Nanobody edits against a Pseudoalteromonas VOC family protein

The target was a VOC family protein from Pseudoalteromonas, with this sequence: MSNPFHLSLVVPELRLSEEFYVNFLGCKKGRDTGKWIDIIFFGHQLTLHQETETMKAQSIDHFGVILEKAEWLSIIQKVEVDTLPFVLPPNEKTNDDNSESGKFIINDPAGNLIEFKFYKKSPLIIVS

Its binding site consisted mostly of helices and loops. The starting binder was a 117-residue nanobody: QVQLQESGGGLVEAGGSLRLSCLGSGLTSVFLLVGWFRQAPGKEREFVASILLRTGITNYADSVKGRFTISRDNAKNTVYLQMSSLKPEDTAVYYCAGFHPRRLLVWGQGTQVTVSS

Co-folded model of the target and the binder:
């Protein structure tokens, strides 16, 4: 019943970004027009557009996803196996309500900052 | 400073073969993935092939499948593009590029491939 989030990014080399999201991160690809593609980014729609003379990247601070802890740890393992440095190393903390959370940040090939988080108890999202 | 250097371009007759090389400091040990791209005069740059350097997973543009092979030699810190059954439409400047963990997208200078009929 929830509405998936949508994000659109312009990237300098579409197929290098595709390889990162699909084969390194393990996302599935949706539509592919050659000029843009959809990545099924952990249940959300991430559309990547090939940069052109008239379509340039816009700067964003970062984006990301909240994962179950097990999947959050599995991404860390992939990053460590391939020796991709963290922009922000994985860190965990105990929140004021004694729940656990953690986060880390990596780059994609275009230089976008991707933040991966987990919450043991979801603070402001729908609890199922 | 990390730089990529292509080599192996040149003039070749249709049906011939060439092997392009991409060399760079830490190419096979530090980069996450490497790709080959080409640009013919008056056309947009297009993807040719890529390799994930840790796993060896490869991907190819439809126009080159079965004719081109991307590979690596870890001992020489080199990624190759073996081109076979070359056609005049393969004429282009060929570039290697890759995802470096600190420099992000890194490009080579390009090498000319000319296929005569």
């Amino acid at each position: 019943m929830s509405n998936p989030f949508h994000l659109s990014l312009v990237v300098p080399e579409l197929r290098l970004s595709e390889e990162f999201y699909v084969n390194f991160l393990g996302c599935k690809k949706g539509r592919d027009t050659g000029k843009w593609i959809d990545i099924i980014f952990f249940g959300h729609q991430l559309t990547l557009h090939q940069e052109t003379e008239t379509m340039k990247a816009q700067s964003i601070d970062h984006f990301g996803v909240i994962l179950e802890k097990a999947e959050w740890l599995s991404i860390i393992q992939k990053v460590e196996v391939d020796t991709l440095p963290f922009v922000l190393p994985p860190n965990e903390k105990t929140n004021d309500d004694n729940s656990e959370s953690g986060k880390f940040i990596i780059n994609d090939p275009a230089g976008n900052l991707i933040e991966f988080k987990f919450y043991k108890k979801s603070p402001l999202i729908i609890v199922s | 400073q990390v730089q990529l250097q292509e080599s192996g371009g040149g003039l070749v007759e249709a049906g011939g073969s060439l092997r392009l090389s991409c060399l760079g400091s830490g190419l096979t040990s530090v980069f996450l993935l490497v790709g080959w791209f080409r640009q013919a005069p008056g056309k947009e740059r297009e993807f040719v092939a890529s390799i994930l350097l840790r796993t060896g997973i490869t991907n190819y543009a439809d126009s080159v499948k079965g004719r081109f092979t991307i590979s690596r030699d870890n001992a020489k810190n080199t990624v190759y593009l073996q081109m076979s059954s070359l056609k005049p439409e393969d004429t282009a400047v060929y570039y290697c590029a890759g995802f470096h963990p600190r420099r992000l997208l890194v490009w080579g200078q390009g090498t000319q491939v000319t296929v005569s009929s």

Numbering is sequential along each chain and follows no antibody scheme. The target's site combined nonpolar side chains (P12, L16, F20, F24, L84, P85, P109) with acidic ones (E13, E19, D82). All structures and binding effects here were computed, and none was measured. Each mutant was made from the template, meaning the best design so far, and its edits were carried forward only where stated.

Given L to F at position 52 and I to K at position 57, the binder was predicted to bind better. In CDR2, L52 had packed against target N23, and the larger ring also reached F24 and D82. K57 only grazed target N23, while binder R54 lost its salt bridge to D82. Aromatic packing on F24 plausibly helped, though the edits were not separated. This mutant became the template.

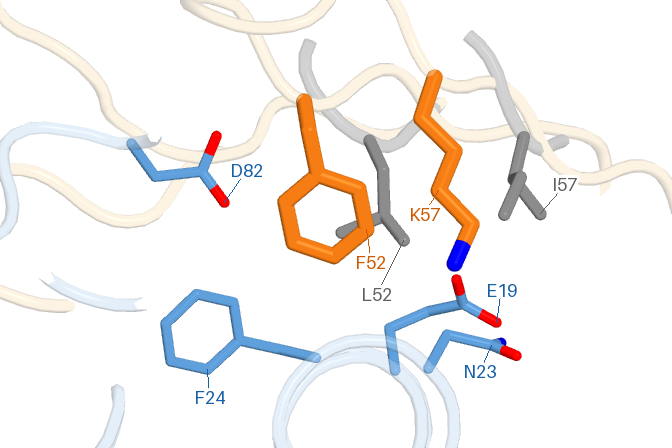
L to F at 52 and I to K at 57 near target E19, N23, F24 and D82, with old side chains gray, new ones orange and target residues blue. These views use one predicted model apiece and draw its polar contacts as dashes; only those that persist from model to model count as bonds in the text.

According to the prediction, S to K at position 50 with R to E at position 54 made the binder far worse at holding the target. S50 had hydrogen-bonded to target E19, and R54 had touched D82 and T83. The mutant could not be placed reliably, so repulsion between the new glutamate and target D82 was only a possible cause.

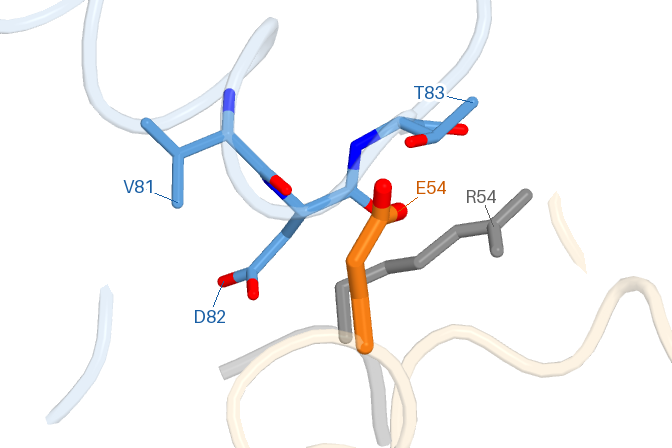
R to E at 54, laid onto the earlier pose, near target V81, D82 and T83.

For F to T at position 99 with L to I at position 104, the computed verdict was inconsequential. In CDR3, F99 had spanned target F20, L84 and N107 to P109, whereas threonine touched L16 and P109. Position 104 traded target N107 and G111 for A110. Either the lost packing mattered little or the new contacts made up for it.

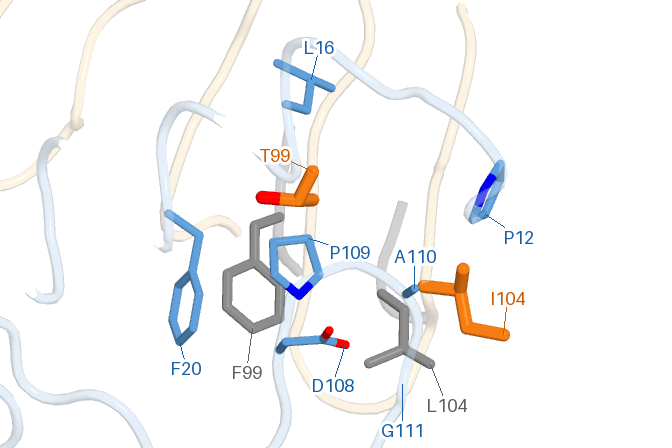
F to T at 99 and L to I at 104 near target L16, F20, P109 and A110.

Versus the template, R to Y at position 54 with G to W at position 98 was predicted to bind far worse. R54 had hydrogen-bonded to target T83, and G98 had just brushed L16. No dependable complex emerged. Tryptophan may not have fitted where glycine sat, and tyrosine removed a positive charge beside target D82.

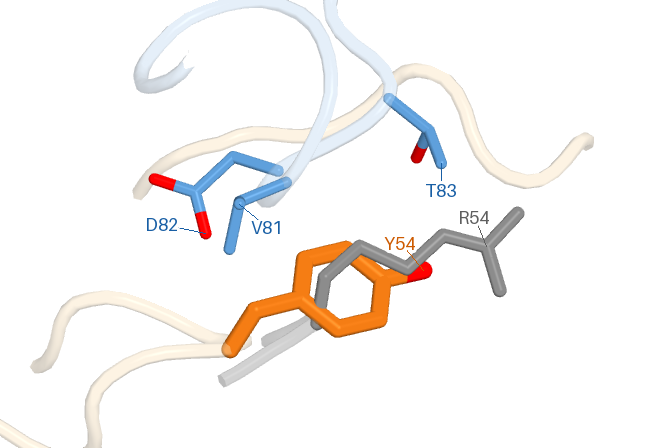
R to Y at 54 near target V81, D82 and T83.

Swapping in F to K at position 52 and L to A at position 104 left a far weaker predicted binder. Its position on the target was uncertain. Lysine was probably a poor substitute for the ring against target N23, F24 and D82, and alanine shortened the side chain that had met N107 and G111.

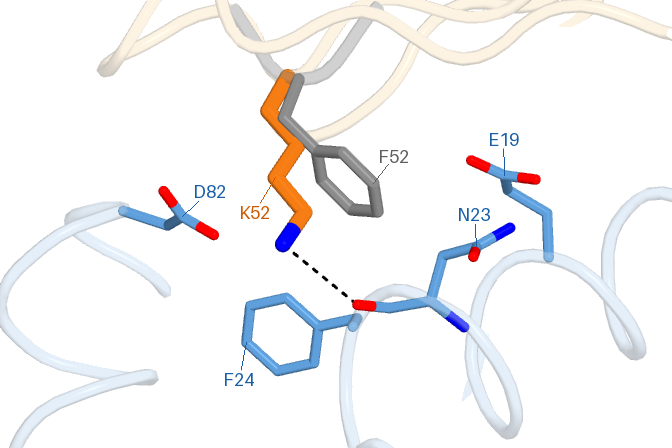
F to K at 52 near target E19, N23, F24 and D82.

With F to L at position 52 and L to G at position 104, the binder was expected to bind far worse. The edits removed the ring beside target F24 and the side chain beside N107 and G111, and no reliable binding mode remained. The starting design had formed an interface with L52, so the combined loss may have mattered.

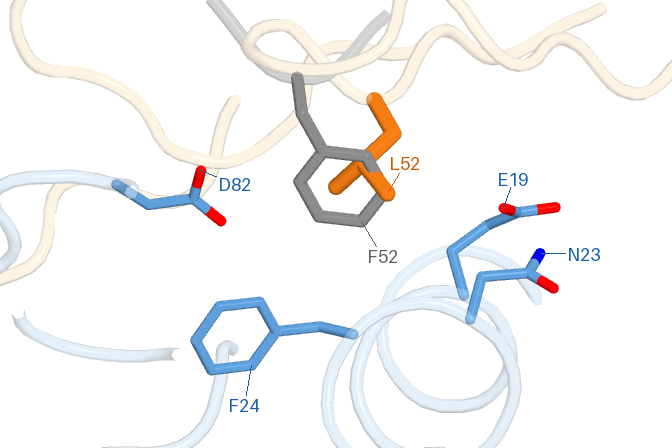
F to L at 52 near target E19, N23, F24 and D82.

The prediction was that L to I at position 53 with L to G at position 104 made the binder better at holding the target. Neither residue at 53 made steady contact. G104 gave up target N107 and G111 and only skimmed P109, while binder P101 gained L84. These contacts did not clearly explain the gain, but tolerance of glycine here pointed to the loss of F52 in the previous mutant. Both edits entered the template.

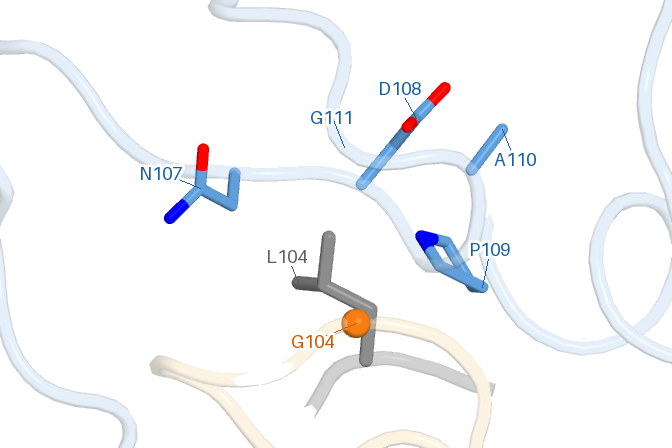
L to G at 104 near target N107 through G111.

The mutant with S to L at position 50 and T to N at position 55 was computed to be strongly detrimental. Leucine could not reproduce the serine's hydrogen bond to target E19 and would put nonpolar bulk beside that acid. T55 had only lightly touched target V81 and D82. Without a trustworthy structure, the cause stayed open.

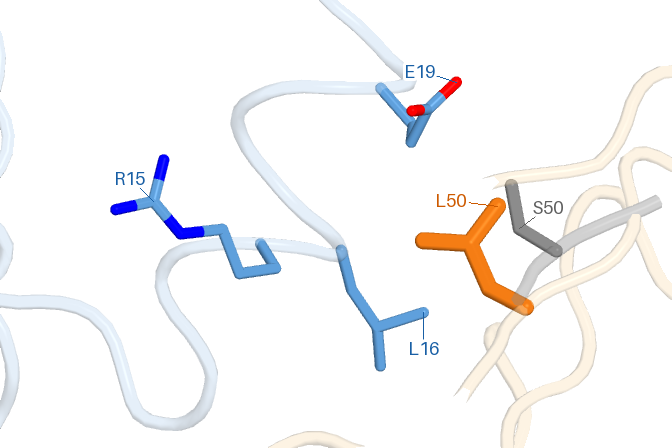
S to L at 50 near target R15, L16 and E19.

Compared with the template, P to K at position 101 bound far better in the prediction. This CDR3 proline had rested on target L84 and P85. Lysine kept that packing, extended it to T83, and hydrogen-bonded to T83 and the backbone of D82. Binder R54 also regained its salt bridge with target D82. Lysine apparently suited this edge because its long carbon chain could lie on the nonpolar loop while the residue offered hydrogen-bond donors, which proline lacks. The edit was carried forward.

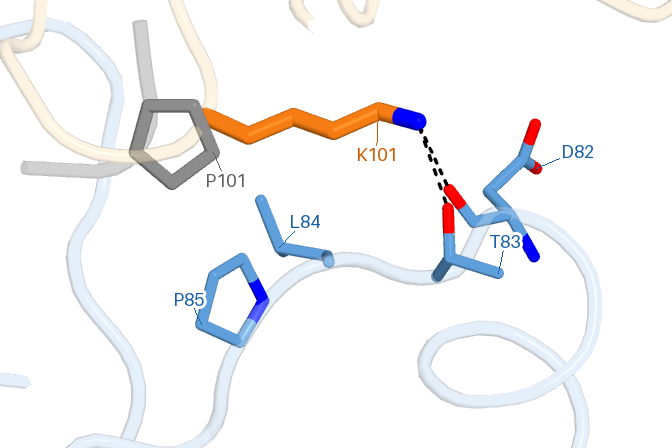
P to K at 101 near target D82, T83, L84 and P85.

Introducing R to P at position 54 and F to M at position 99 gave a far weaker modelled binder. Proline still touched target D82 but lost the salt bridge and the packing on V81. Methionine kept target P109 and added F20 and D108. The lost charge, or proline's constraint on CDR2, may have outweighed that extra packing.

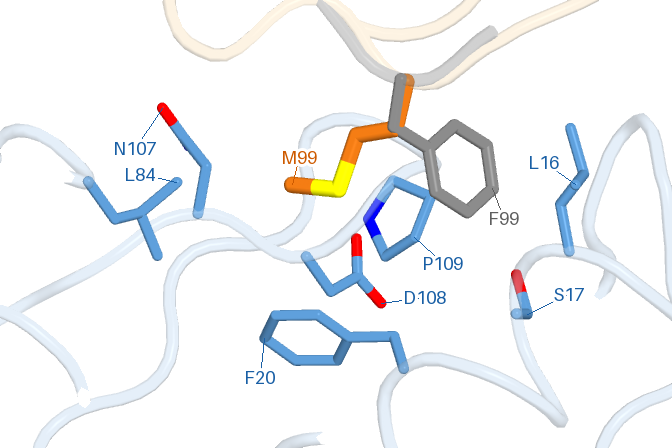
F to M at 99 near target F20, D108 and P109.

Given S to V at position 50 and K to T at position 101, the binder was predicted to bind far worse. Valine packed on target E19, which serine now scarcely reached. Threonine kept target L84 and P85 but lost the hydrogen bonds to D82 and T83, and binder R54 lost its salt bridge. Threonine was probably too short, although valine beside an acid may have contributed.

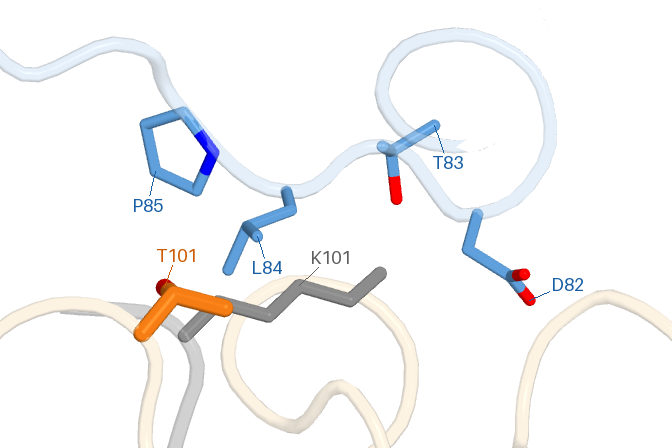
K to T at 101 near target D82, T83, L84 and P85.

According to the prediction, F to H at position 52 made the binder worse at holding the target. Histidine gained a hydrogen bond to target D82 but gave up the packing on E19, N23 and F24. Because this edit came alone, it suggested that a nonpolar ring against the helix was worth more than the new polar contact.

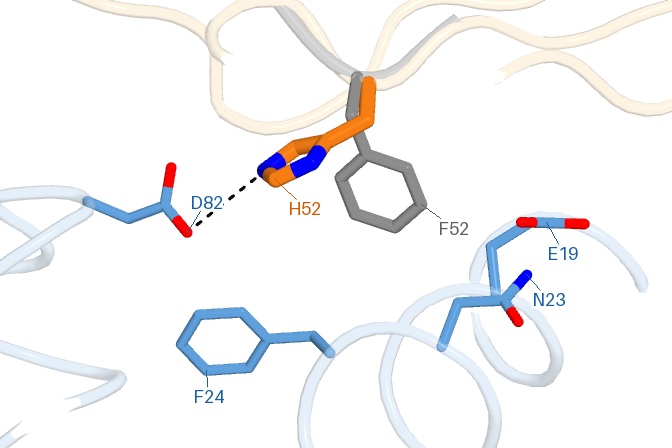
F to H at 52 near target E19, N23, F24 and D82.

For L to M at position 33 with L to N at position 105, the computed verdict was strongly detrimental. In CDR1, methionine added target F20 to L16 and E19. Asparagine left target P12 for L16 and P109, hydrogen-bonding to the latter's backbone. Meanwhile, binder framework residue F37 lost target E13, and R45 lost its backbone bond to P12. The new contacts apparently did not repay a disturbed fit around that loop.

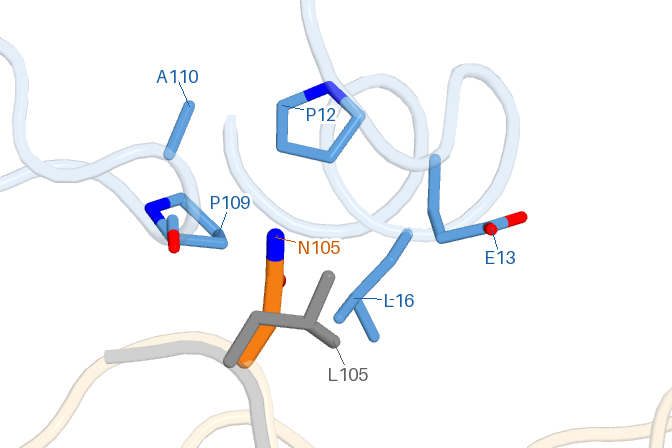
L to N at 105 near target P12, E13, L16 and P109.

Versus the template, S to N at position 50 with F to M at position 52 was expected to bind worse. Asparagine turned a glancing contact with target E19 into a hydrogen bond. Methionine kept target E19 and F24 but lost N23, and binder R45 lost its bond to P12. A flexible chain may have covered the helix less well than a flat ring.

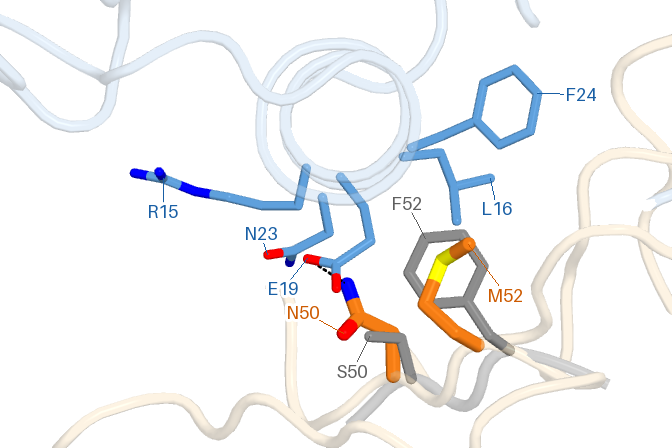
F to M at 52 and S to N at 50 near target E19, N23 and F24.

Swapping in S to K at position 50 and N to R at position 59 left a far weaker predicted binder. N59 had packed against and hydrogen-bonded to target E19, with S50 close by. Positive charges might seem to suit that acid, but no credible complex was found. The long side chains may have lacked room.

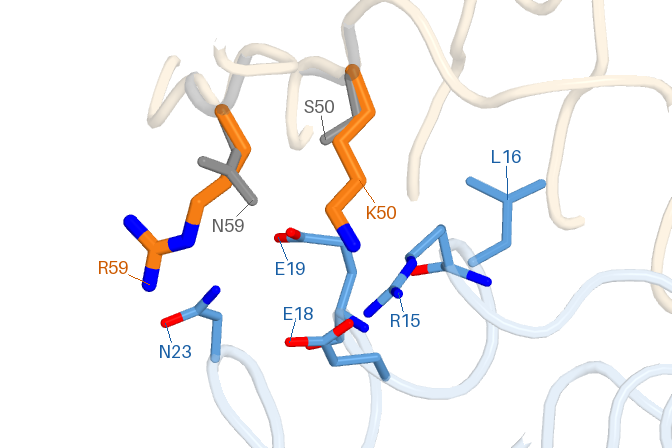
N to R at 59 and S to K at 50, laid onto the earlier pose, near target R15, E18 and E19.

With L to H at position 32 and K to R at position 57, the binder was expected to bind far worse. In CDR1, histidine kept target F20, F24 and D82, added L84 and hydrogen-bonded to D82. Arginine shifted the bond with target N23 to its backbone. Binder R54, however, lost its salt bridge to D82. That loss, or burying a polar ring among aromatic side chains, could explain the decline.

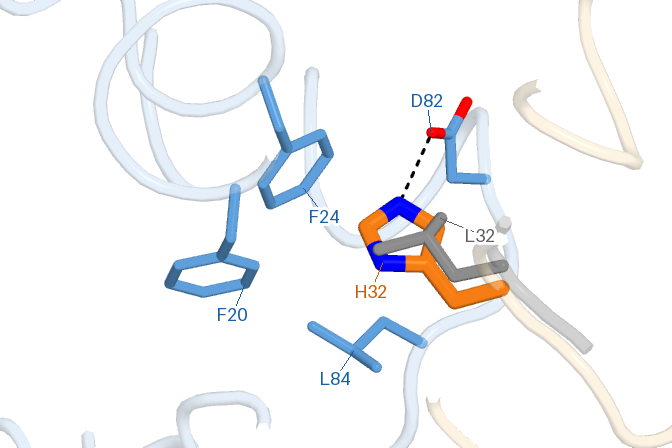
L to H at 32 near target F20, F24, D82 and L84.

In the prediction, S to K at position 50 with L to K at position 105 made the binder far worse at holding the target. The complex was too uncertain to read contacts from. Lysine may have crowded target E19 from position 50, while at 105 it put a charge where leucine had met nonpolar P12.

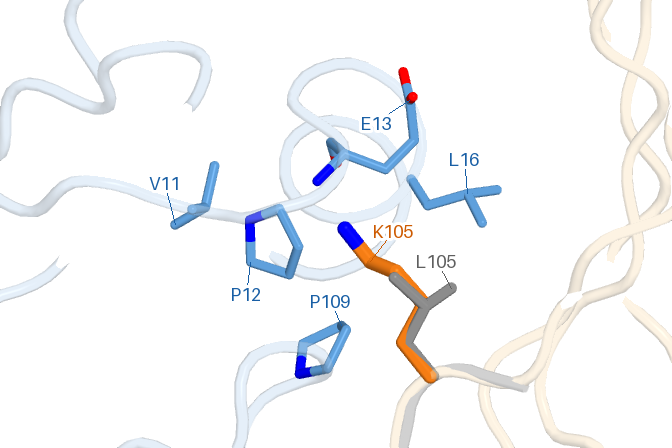
L to K at 105, laid onto the earlier pose, near target P12, E13 and L16.

The mutant with L to I at position 32 and F to Y at position 99 was computed to be strongly detrimental. Isoleucine touched target D82 and L84 but lost F20 and F24. Tyrosine added target F20, L84 and D108 to P109 and bonded to the N107 backbone, while binder R45 lost its bond to P12. Leucine's shape at 32 may have mattered more than these additions.

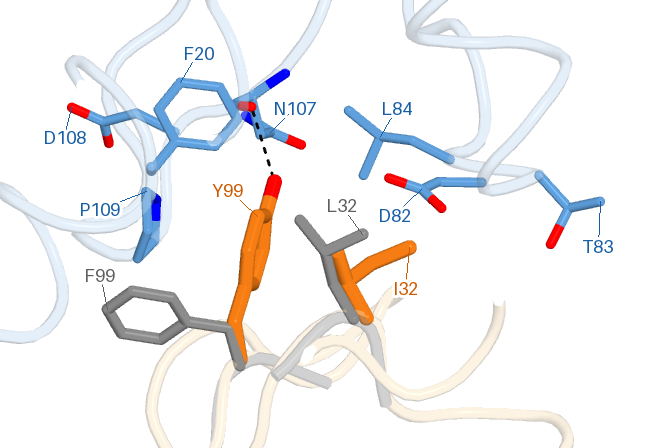
F to Y at 99 and L to I at 32 near target F20, D82, L84, N107 and P109.

The best design carried L to F at 52, L to I at 53, I to K at 57, P to K at 101 and L to G at 104, and was predicted to bind far better than the start. Its sequence was: QVQLQESGGGLVEAGGSLRLSCLGSGLTSVFLLVGWFRQAPGKEREFVASIFIRTGKTNYADSVKGRFTISRDNAKNTVYLQMSSLKPEDTAVYYCAGFHKRRGLVWGQGTQVTVSS

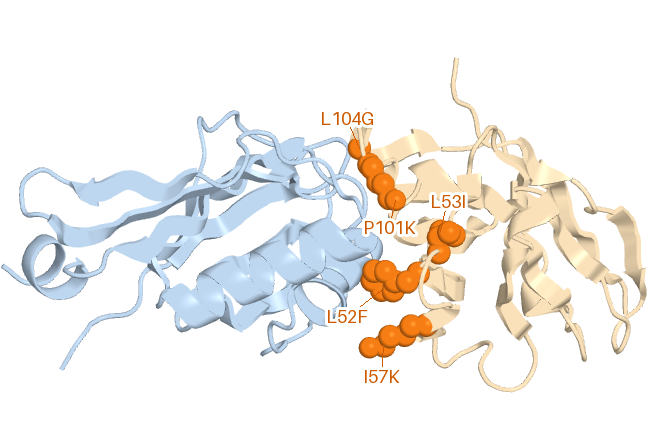
The final complex, with the target pale blue, the binder pale orange and side chains that differ from the start as orange spheres.

The predictions favored nonpolar cover for the target's helical face, with polar contacts around it. The clearest preferences, each from a lone edit, were phenylalanine at binder position 52, against target E19, N23 and F24, and lysine at 101, along D82 to P85. Paired edits more tentatively supported arginine at 54 for target D82, serine at 50 and asparagine at 59 beside E19, and leucines at 32, 33 and 105 over F20, F24, L16 and P12. The binder's framework residues F37, R45 and W107 met target E13. Position 104 needed no side chain, and 99 tolerated threonine in one pairing.

The predictions disfavored mutants that enlarged position 50, replaced the ring at 52, removed the positive charge at 54 or 101, or put polar residues at 32 or 105. Added hydrogen bonds or packing often accompanied weaker predicted binding when established contacts were lost in exchange.